A binder for a helical bundle has to cover exposed hydrophobic side chains while accommodating the charged and polar groups around them. Here the target was a four-helix bundle protein from an unclassified Gemmatimonadota bacterium, and the site was a strip of phenylalanine, leucine, valine and methionine, bordered by arginines, aspartates and the loops at both ends of the chain. All structures and binding outcomes described here were computational estimates, and none was measured.

Target sequence: MVAGSVADFRRFLLQARGSAQETLSQLRRVNVTTNEERAKVSTLQSRTVLVLKMLNRLYDHPPPDK

Starting minibinder, 81 residues: SSEEAKKILEKLLDKAFPGHPSQRKAFEILIKLMPKEVAKHALKIYFKQKGIELSEEELEKFVEVLQSMDLDVESFKKEYV

Structure prediction before any mutation:
């Protein structure tokens, strides 16, 4: 009825974005010594980048209240 | 049990997203795709906004439940990526 729930969702998206950005920064600094570790870190980086893209898109085009 | 945790989580999601199926779907997909620690933080933040404080044990269980759900991630990625 009022756009309050979209605003609440957008606030959440910004906070989630901050957490994901910090995680991506940490992943980029992880010291890896094996190919298995490197592959796991690379996968997590890709997932985190995907999440950041989705968070930005959802912020710009939030799902409707209904 | 994991079935009991799923029932509790569904009730909490109903409470957090009353009449907002699109937002609920987006939230569930986001949690599923996030690395576990990001997912736990995101779940904690959003439920706190709704007046629900979750323990670390509850966060762990609920993230595991959400990340094991059979959700249509590929359709959602196509729309939002």
């Amino acid at each position: 009825m009022v756009a309050g729930s979209v605003a609440d969702f957008r606030r959440f998206l910004l906070q989630a974005r901050g957490s994901a950005q910090e995680t991506l920064s940490q992943l980029r600094r992880v010291n890896v010594t094996t190919n298995e570790e490197r592959a796991k870190v690379s996968t997590l980086q890709s997932r985190t980048v995907l999440v950041l893209k989705m968070l930005n898109r959802l912020y710009d085009h939030p799902p409707p209240d209904k | 049990s994991s079935e009991e945790a799923k029932k509790i989580l569904e009730k909490l999601l109903d409470k957090a997203f009353p009449g907002h199926p699109s937002q609920r779907k987006a939230f569930e997909i986001l949690i599923k795709l996030m690395p576990k620690e990001v997912a736990k933080h995101a779940l904690k933040i959003y439920f706190k906004q709704k007046g629900i404080e979750l323990s670390e044990e509850e966060l762990e269980k609920f993230v595991e439940v959400l990340q094991s759900m059979d959700l249509d991630v590929e359709s959602f990625k196509k729309e939002y990526v």

Step 1, His20→Lys, was favored by the calculation. In a binder loop, the histidine had rested against target Ser5 and Asp65. Lysine stayed against Asp65 and hydrogen-bonded to Ser5, while binder Ser22 and Gln23 gained hydrogen bonds to Asp65. A long, flexible, positive side chain plausibly suited this polar spot where the target's two ends met. Lys20 was carried forward.

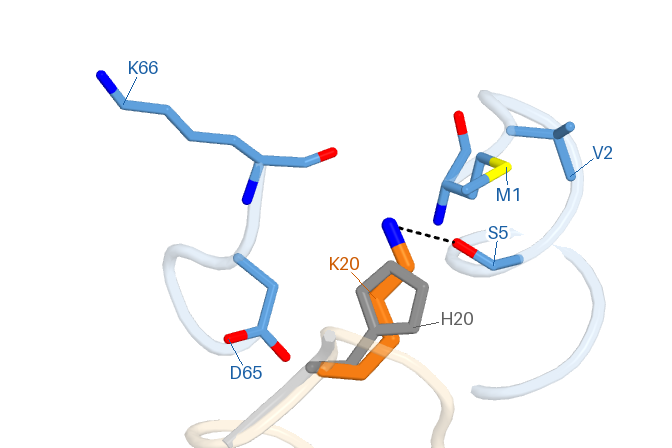
His20→Lys, with the old side chain in gray, the new one in orange and target residues, including Ser5, Asp65 and Lys66, in blue. Throughout, dashed lines are the polar contacts of just the one model drawn; only those that persist from model to model count as bonds in the text.

Step 2, Ala26→Gln, was predicted to be very harmful. On the binder's second helix, alanine had touched target Leu58. Glutamine kept that contact and reached target Pro63, but binder Ser22 lost its contact with Pro63 and its hydrogen bonds to Asp65. The larger side chain may have crowded the target's C-terminal tail, and it was dropped.

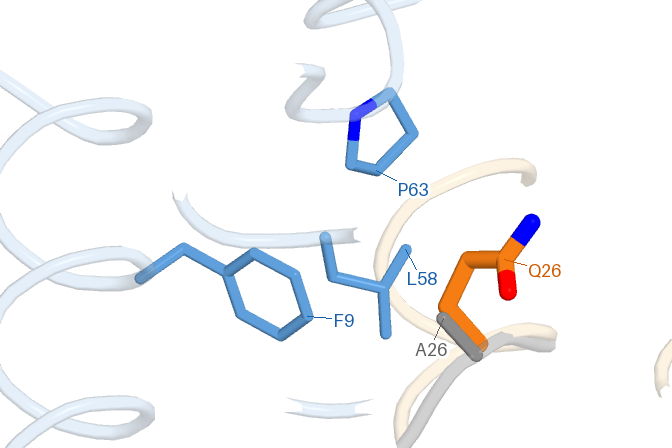
Ala26→Gln beside target Phe9, Leu58 and Pro63.

In step 3, Phe27→Ser + Gln49→Glu was strongly disfavored and set aside. Serine, on the second helix, still touched target Phe12, but offered far less nonpolar surface than a ring. On the third helix, Gln49 had only grazed the target, whereas glutamate formed a salt bridge with target Arg11 and a hydrogen bond to Gln15. Losing the ring may have outweighed those gains, although the two mutations were not tested separately.

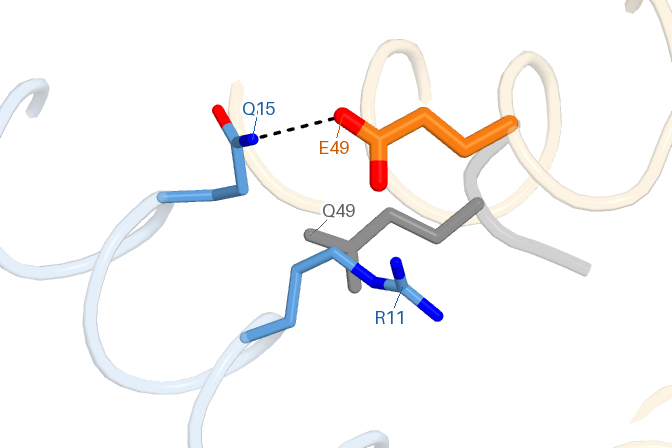
Gln49→Glu with target Arg11 and Gln15, the old binder superimposed on the new pose.

Step 4 introduced Ser22→Arg + Gln23→Tyr, which was predicted to be harmless but no improvement. Near the start of the second helix, Arg22 kept serine's contact with target Pro64 but not its hydrogen bonds to Asp65. Tyr23 retained target Phe9 and Pro63 and exchanged Asp65 for Val6, while binder Lys20 gained a salt bridge to Asp65. Gains and losses perhaps cancelled, and the pair was not adopted.

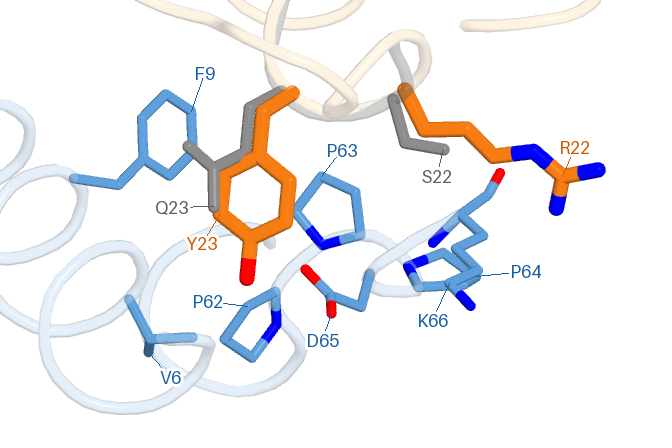
Ser22→Arg + Gln23→Tyr among target Val6, Phe9 and Pro62 through Lys66.

Leu30→Phe + His41→Asp, in step 5, was heavily disfavored by the calculation. Leu30, on the second helix, had sat against target Met54, Leu55 and Leu58. Phenylalanine kept Leu55 but shifted toward Ala16 and Val51, and binder Phe17, Gln23 and Ala26 lost contacts as others formed, suggesting that the ring had altered the fit. On the third helix, aspartate gave up histidine's hydrogen bond and packing with target Ser19. Either mutation could have been responsible, and neither was kept.

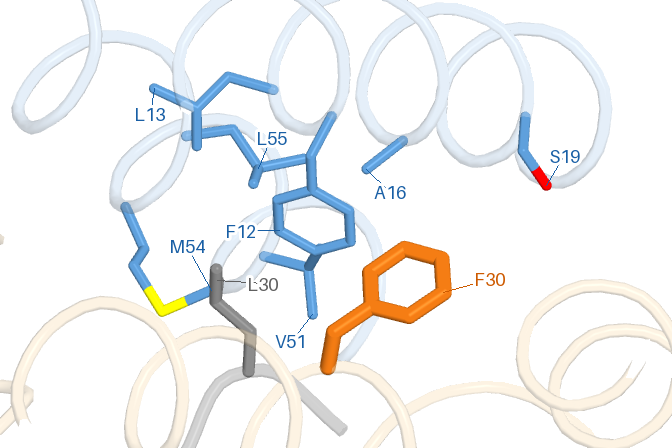
Leu30→Phe with surrounding target residues, including Ala16, Val51, Met54 and Leu55.

Step 6, Phe17→Val + Pro21→Tyr, was predicted to be harmful. Phe17 had reached from a binder loop to target Phe9, which the shorter valine no longer did. Pro21, opening the second helix, had only brushed target Asp65, and tyrosine found no lasting partner. Binder Ser22 and Gln23 also lost their hydrogen bonds to Asp65. Lost packing or a looser backbone without proline could explain the result, and the pair was discarded.

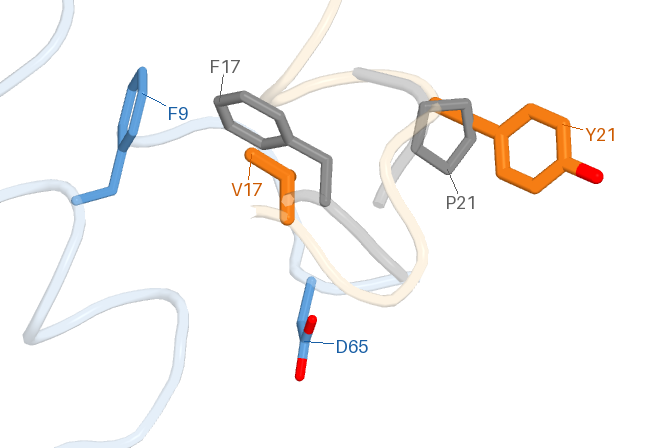
Phe17→Val + Pro21→Tyr with target Phe9 and Asp65.

In step 7, Ile45→Ala was disfavored. Isoleucine on the third helix had lain against target Gln15, which alanine scarcely reached. Binder Gln49 picked up target Arg11, but the hydrogen bonds from binder Ser22 and Gln23 to Asp65 disappeared, so the cost may not have been purely local. The best design so far still carried only His20→Lys.

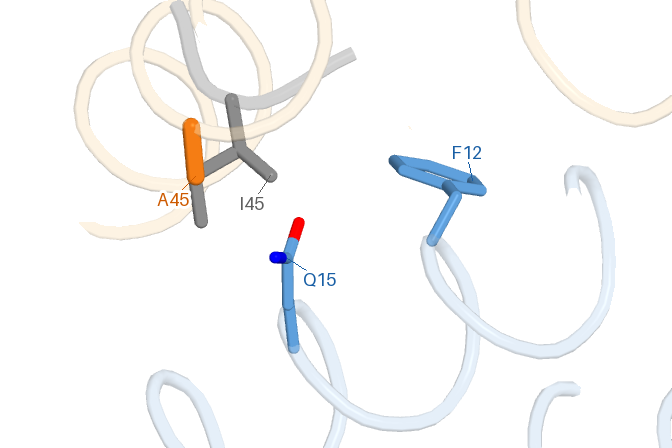
Ile45→Ala next to target Phe12 and Gln15.

Step 8 was Tyr80→Lys, and the calculation strongly disfavored it. Tyrosine on the fifth helix had covered target Arg57 and Leu58. Lysine hardly met Arg57, and binder Phe76 and Val81 came away from target Leu58 and Leu50, respectively. A flat ring can lie along an arginine, whereas lysine brings a like charge, which probably loosened this end of the interface. Tyr80 stayed.

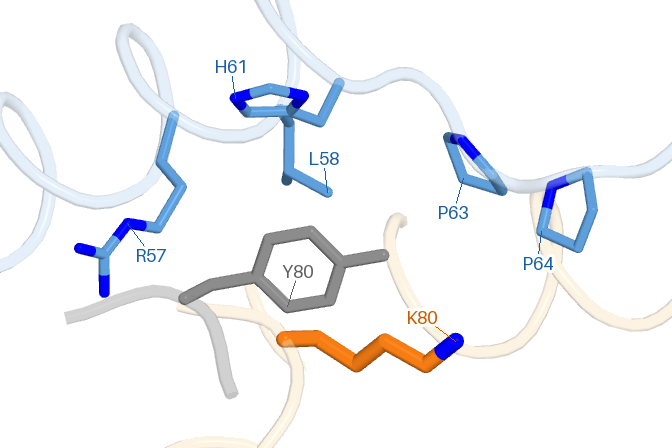
Tyr80→Lys near target Arg57, Leu58 and His61.

Step 9 combined Gln23→Tyr + Ile45→Ala and was predicted to be helpful. Tyrosine kept glutamine's contacts with target Phe9 and Pro63, left Asp65, and added Gly4 and Val6, while Ala45 touched Gln15. Binder Ala16 and Lys20 gained hydrogen bonds to the backbone of target Gly4, and binder Pro18 met target Ala3, although binder Phe17 left Phe9. This design differed from that of step 7 only by Tyr23, so the tyrosine accounted for the gain in this background, probably by drawing in the target's N-terminal segment. Both mutations were carried forward.

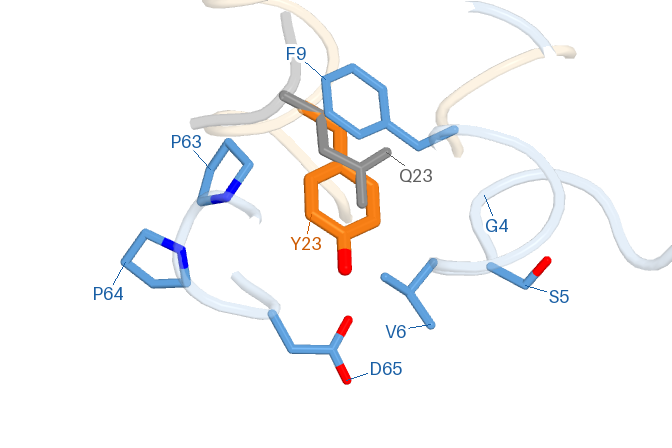
Gln23→Tyr with target residues including Gly4, Val6, Phe9 and Pro63.

Phe27→His, in step 10, was disfavored and not kept. Both rings contacted target Phe12, so the contacts alone did not explain the difference. Histidine is more polar, and a preference for a hydrophobic partner at Phe12 would fit both this result and the earlier serine.

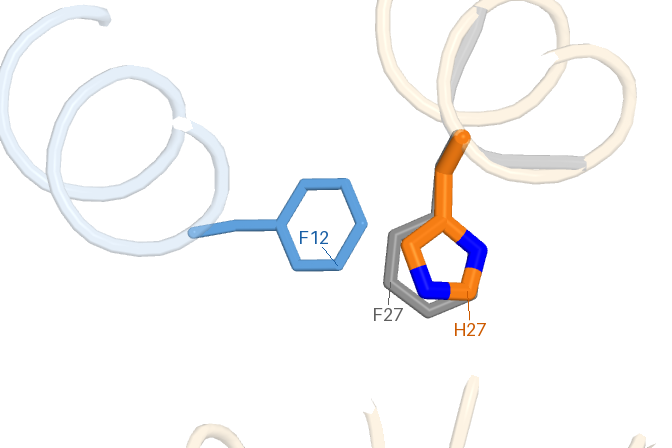
Phe27→His beside target Phe12.

Step 11, Tyr23→Pro, was predicted to be harmful. Proline lost the ring's contacts with target Gly4 and Val6 and only skimmed Phe9 and Pro63, while binder Ser22 lost a hydrogen bond to the backbone of target Pro64. Proline was probably too short to span the target's two ends, and it may also have constrained the helix. Tyr23 was retained.

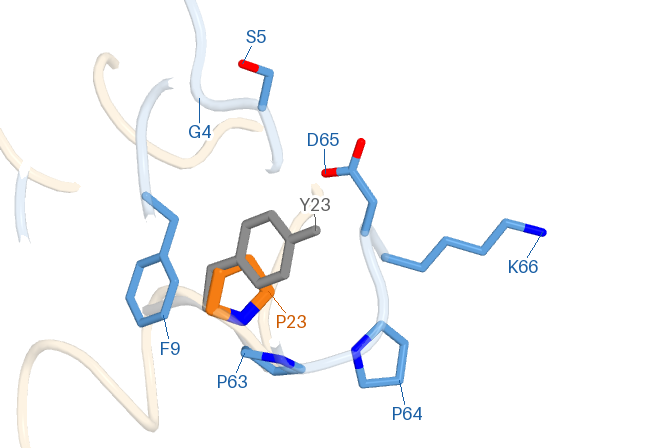
Tyr23→Pro with target residues including Gly4, Phe9, Pro63 and Pro64.

In step 12, Phe27→Tyr + Met34→Gln was strongly disfavored by the calculation. Phe27 had met target Phe12, and Met34, in the loop after the second helix, had touched target Val51 and hydrogen-bonded through its backbone to Arg47. The mutant could not be placed reliably on the target, so its contacts were unknown. Both mutations added polarity at hydrophobic contacts, but neither could be singled out, and both were dropped.

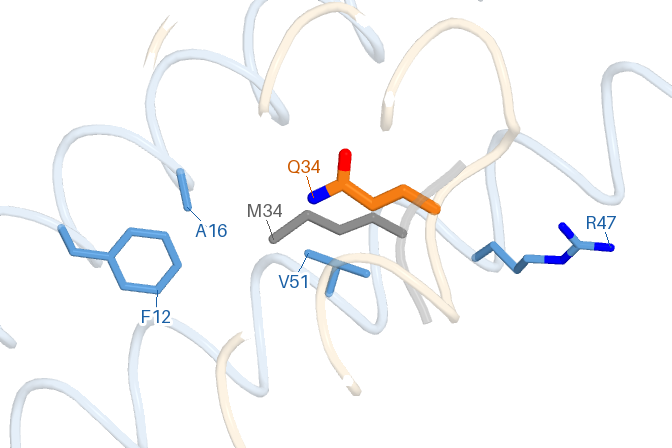
Met34→Gln with target Phe12, Ala16, Arg47 and Val51.

Step 13, Met34→Asn, was predicted to be very harmful. Asparagine preserved both the backbone hydrogen bond to target Arg47 and the contact with Val51, leaving no obvious explanation in the contacts. One possibility was that a short amide paid a price for shedding water where methionine had buried nonpolar surface. Met34 remained.

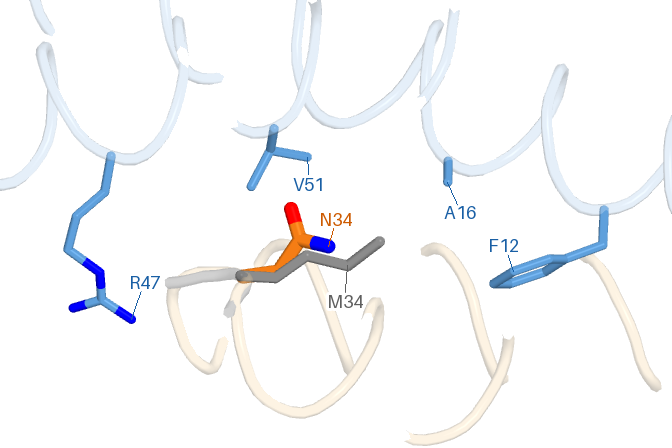
Met34→Asn with target Phe12, Ala16, Arg47 and Val51.

His41→Ser, in step 14, was favored. Serine kept the hydrogen bond to target Ser19 without histidine's packing, and binder Pro18 gained a contact with target Gly4. A small, neutral hydrogen-bonding group appeared sufficient here, whereas the aspartate of step 5 had not held Ser19. Ser41 joined the best design so far.

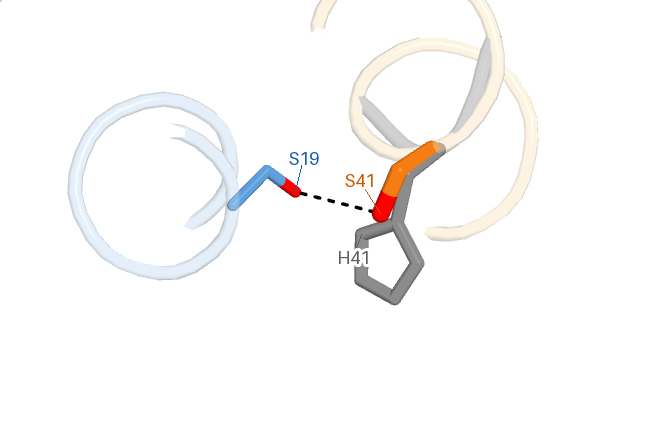
His41→Ser opposite target Ser19.

Step 15, Lys32→Arg, was predicted to be harmless, with no clear benefit, and was not adopted. Either side chain on the second helix made only glancing contact with target Arg47. Binder Gln49 lost a hydrogen bond to target Arg11, apparently at little cost. The result fitted a swap that conserved charge at the edge of the site.

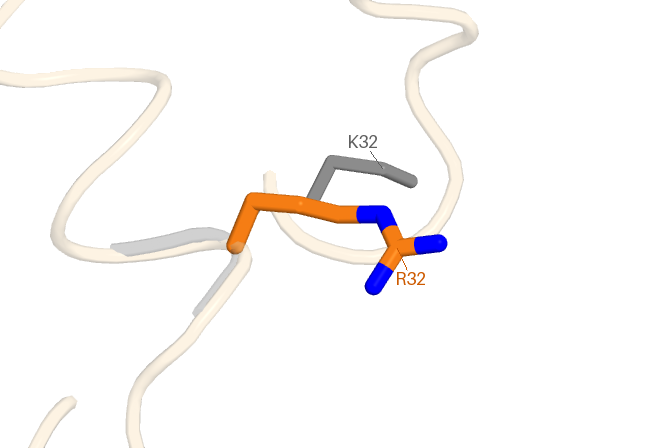
Lys32→Arg, with no target residue near enough to be drawn.

In step 16, Glu79→Asp was neither favored nor disfavored, and glutamate stayed. It had only just reached target Arg57 from the fifth helix, and the shorter aspartate made no persistent contact, suggesting that this interaction had contributed little.

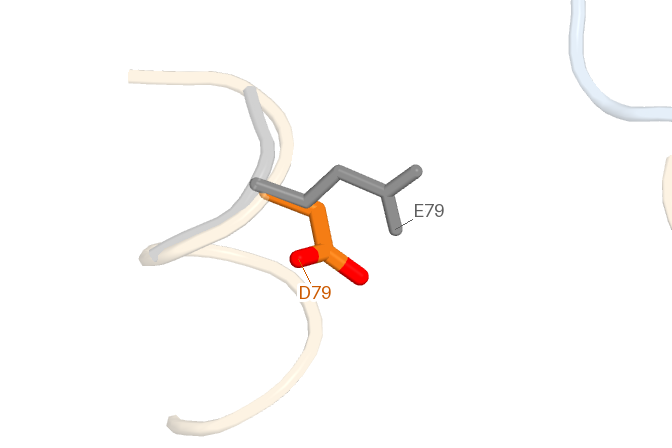
Glu79→Asp, with no target residue within drawing distance.

The best design overall came from step 14 and carried His20→Lys + Gln23→Tyr + His41→Ser + Ile45→Ala. The calculation strongly favored it over the start, and its interface was predicted with confidence.

Final sequence: SSEEAKKILEKLLDKAFPGKPSYRKAFEILIKLMPKEVAKSALKAYFKQKGIELSEEELEKFVEVLQSMDLDVESFKKEYV

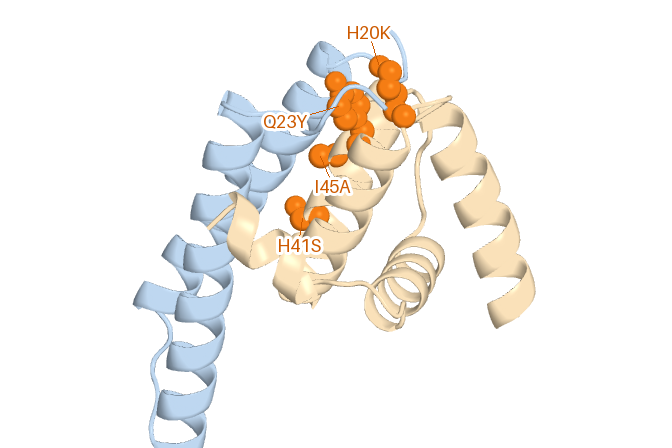
The final complex, with the target in pale blue, the binder in pale orange and side chains that differ from the start as orange spheres.

For this target, the predictions favored a hydrophobic center: binder Phe27 against target Phe12, Leu30 against Met54, Leu55 and Leu58, Met34 against Val51, and the ring of Tyr80 over Arg57 and Leu58. Where the target's ends met, they favored an aromatic side chain at binder position 23, a flexible positive one at 20 near target Asp65, and a small one at 26. A small, neutral hydrogen-bonding residue at 41 suited target Ser19, while alanine at 45 was accepted only alongside Tyr23. They disfavored designs with more polar residues at 27 or 34, added bulk at 26 or 30, proline at 23 or lysine at 80, although the evidence at 30 came only from a paired mutation.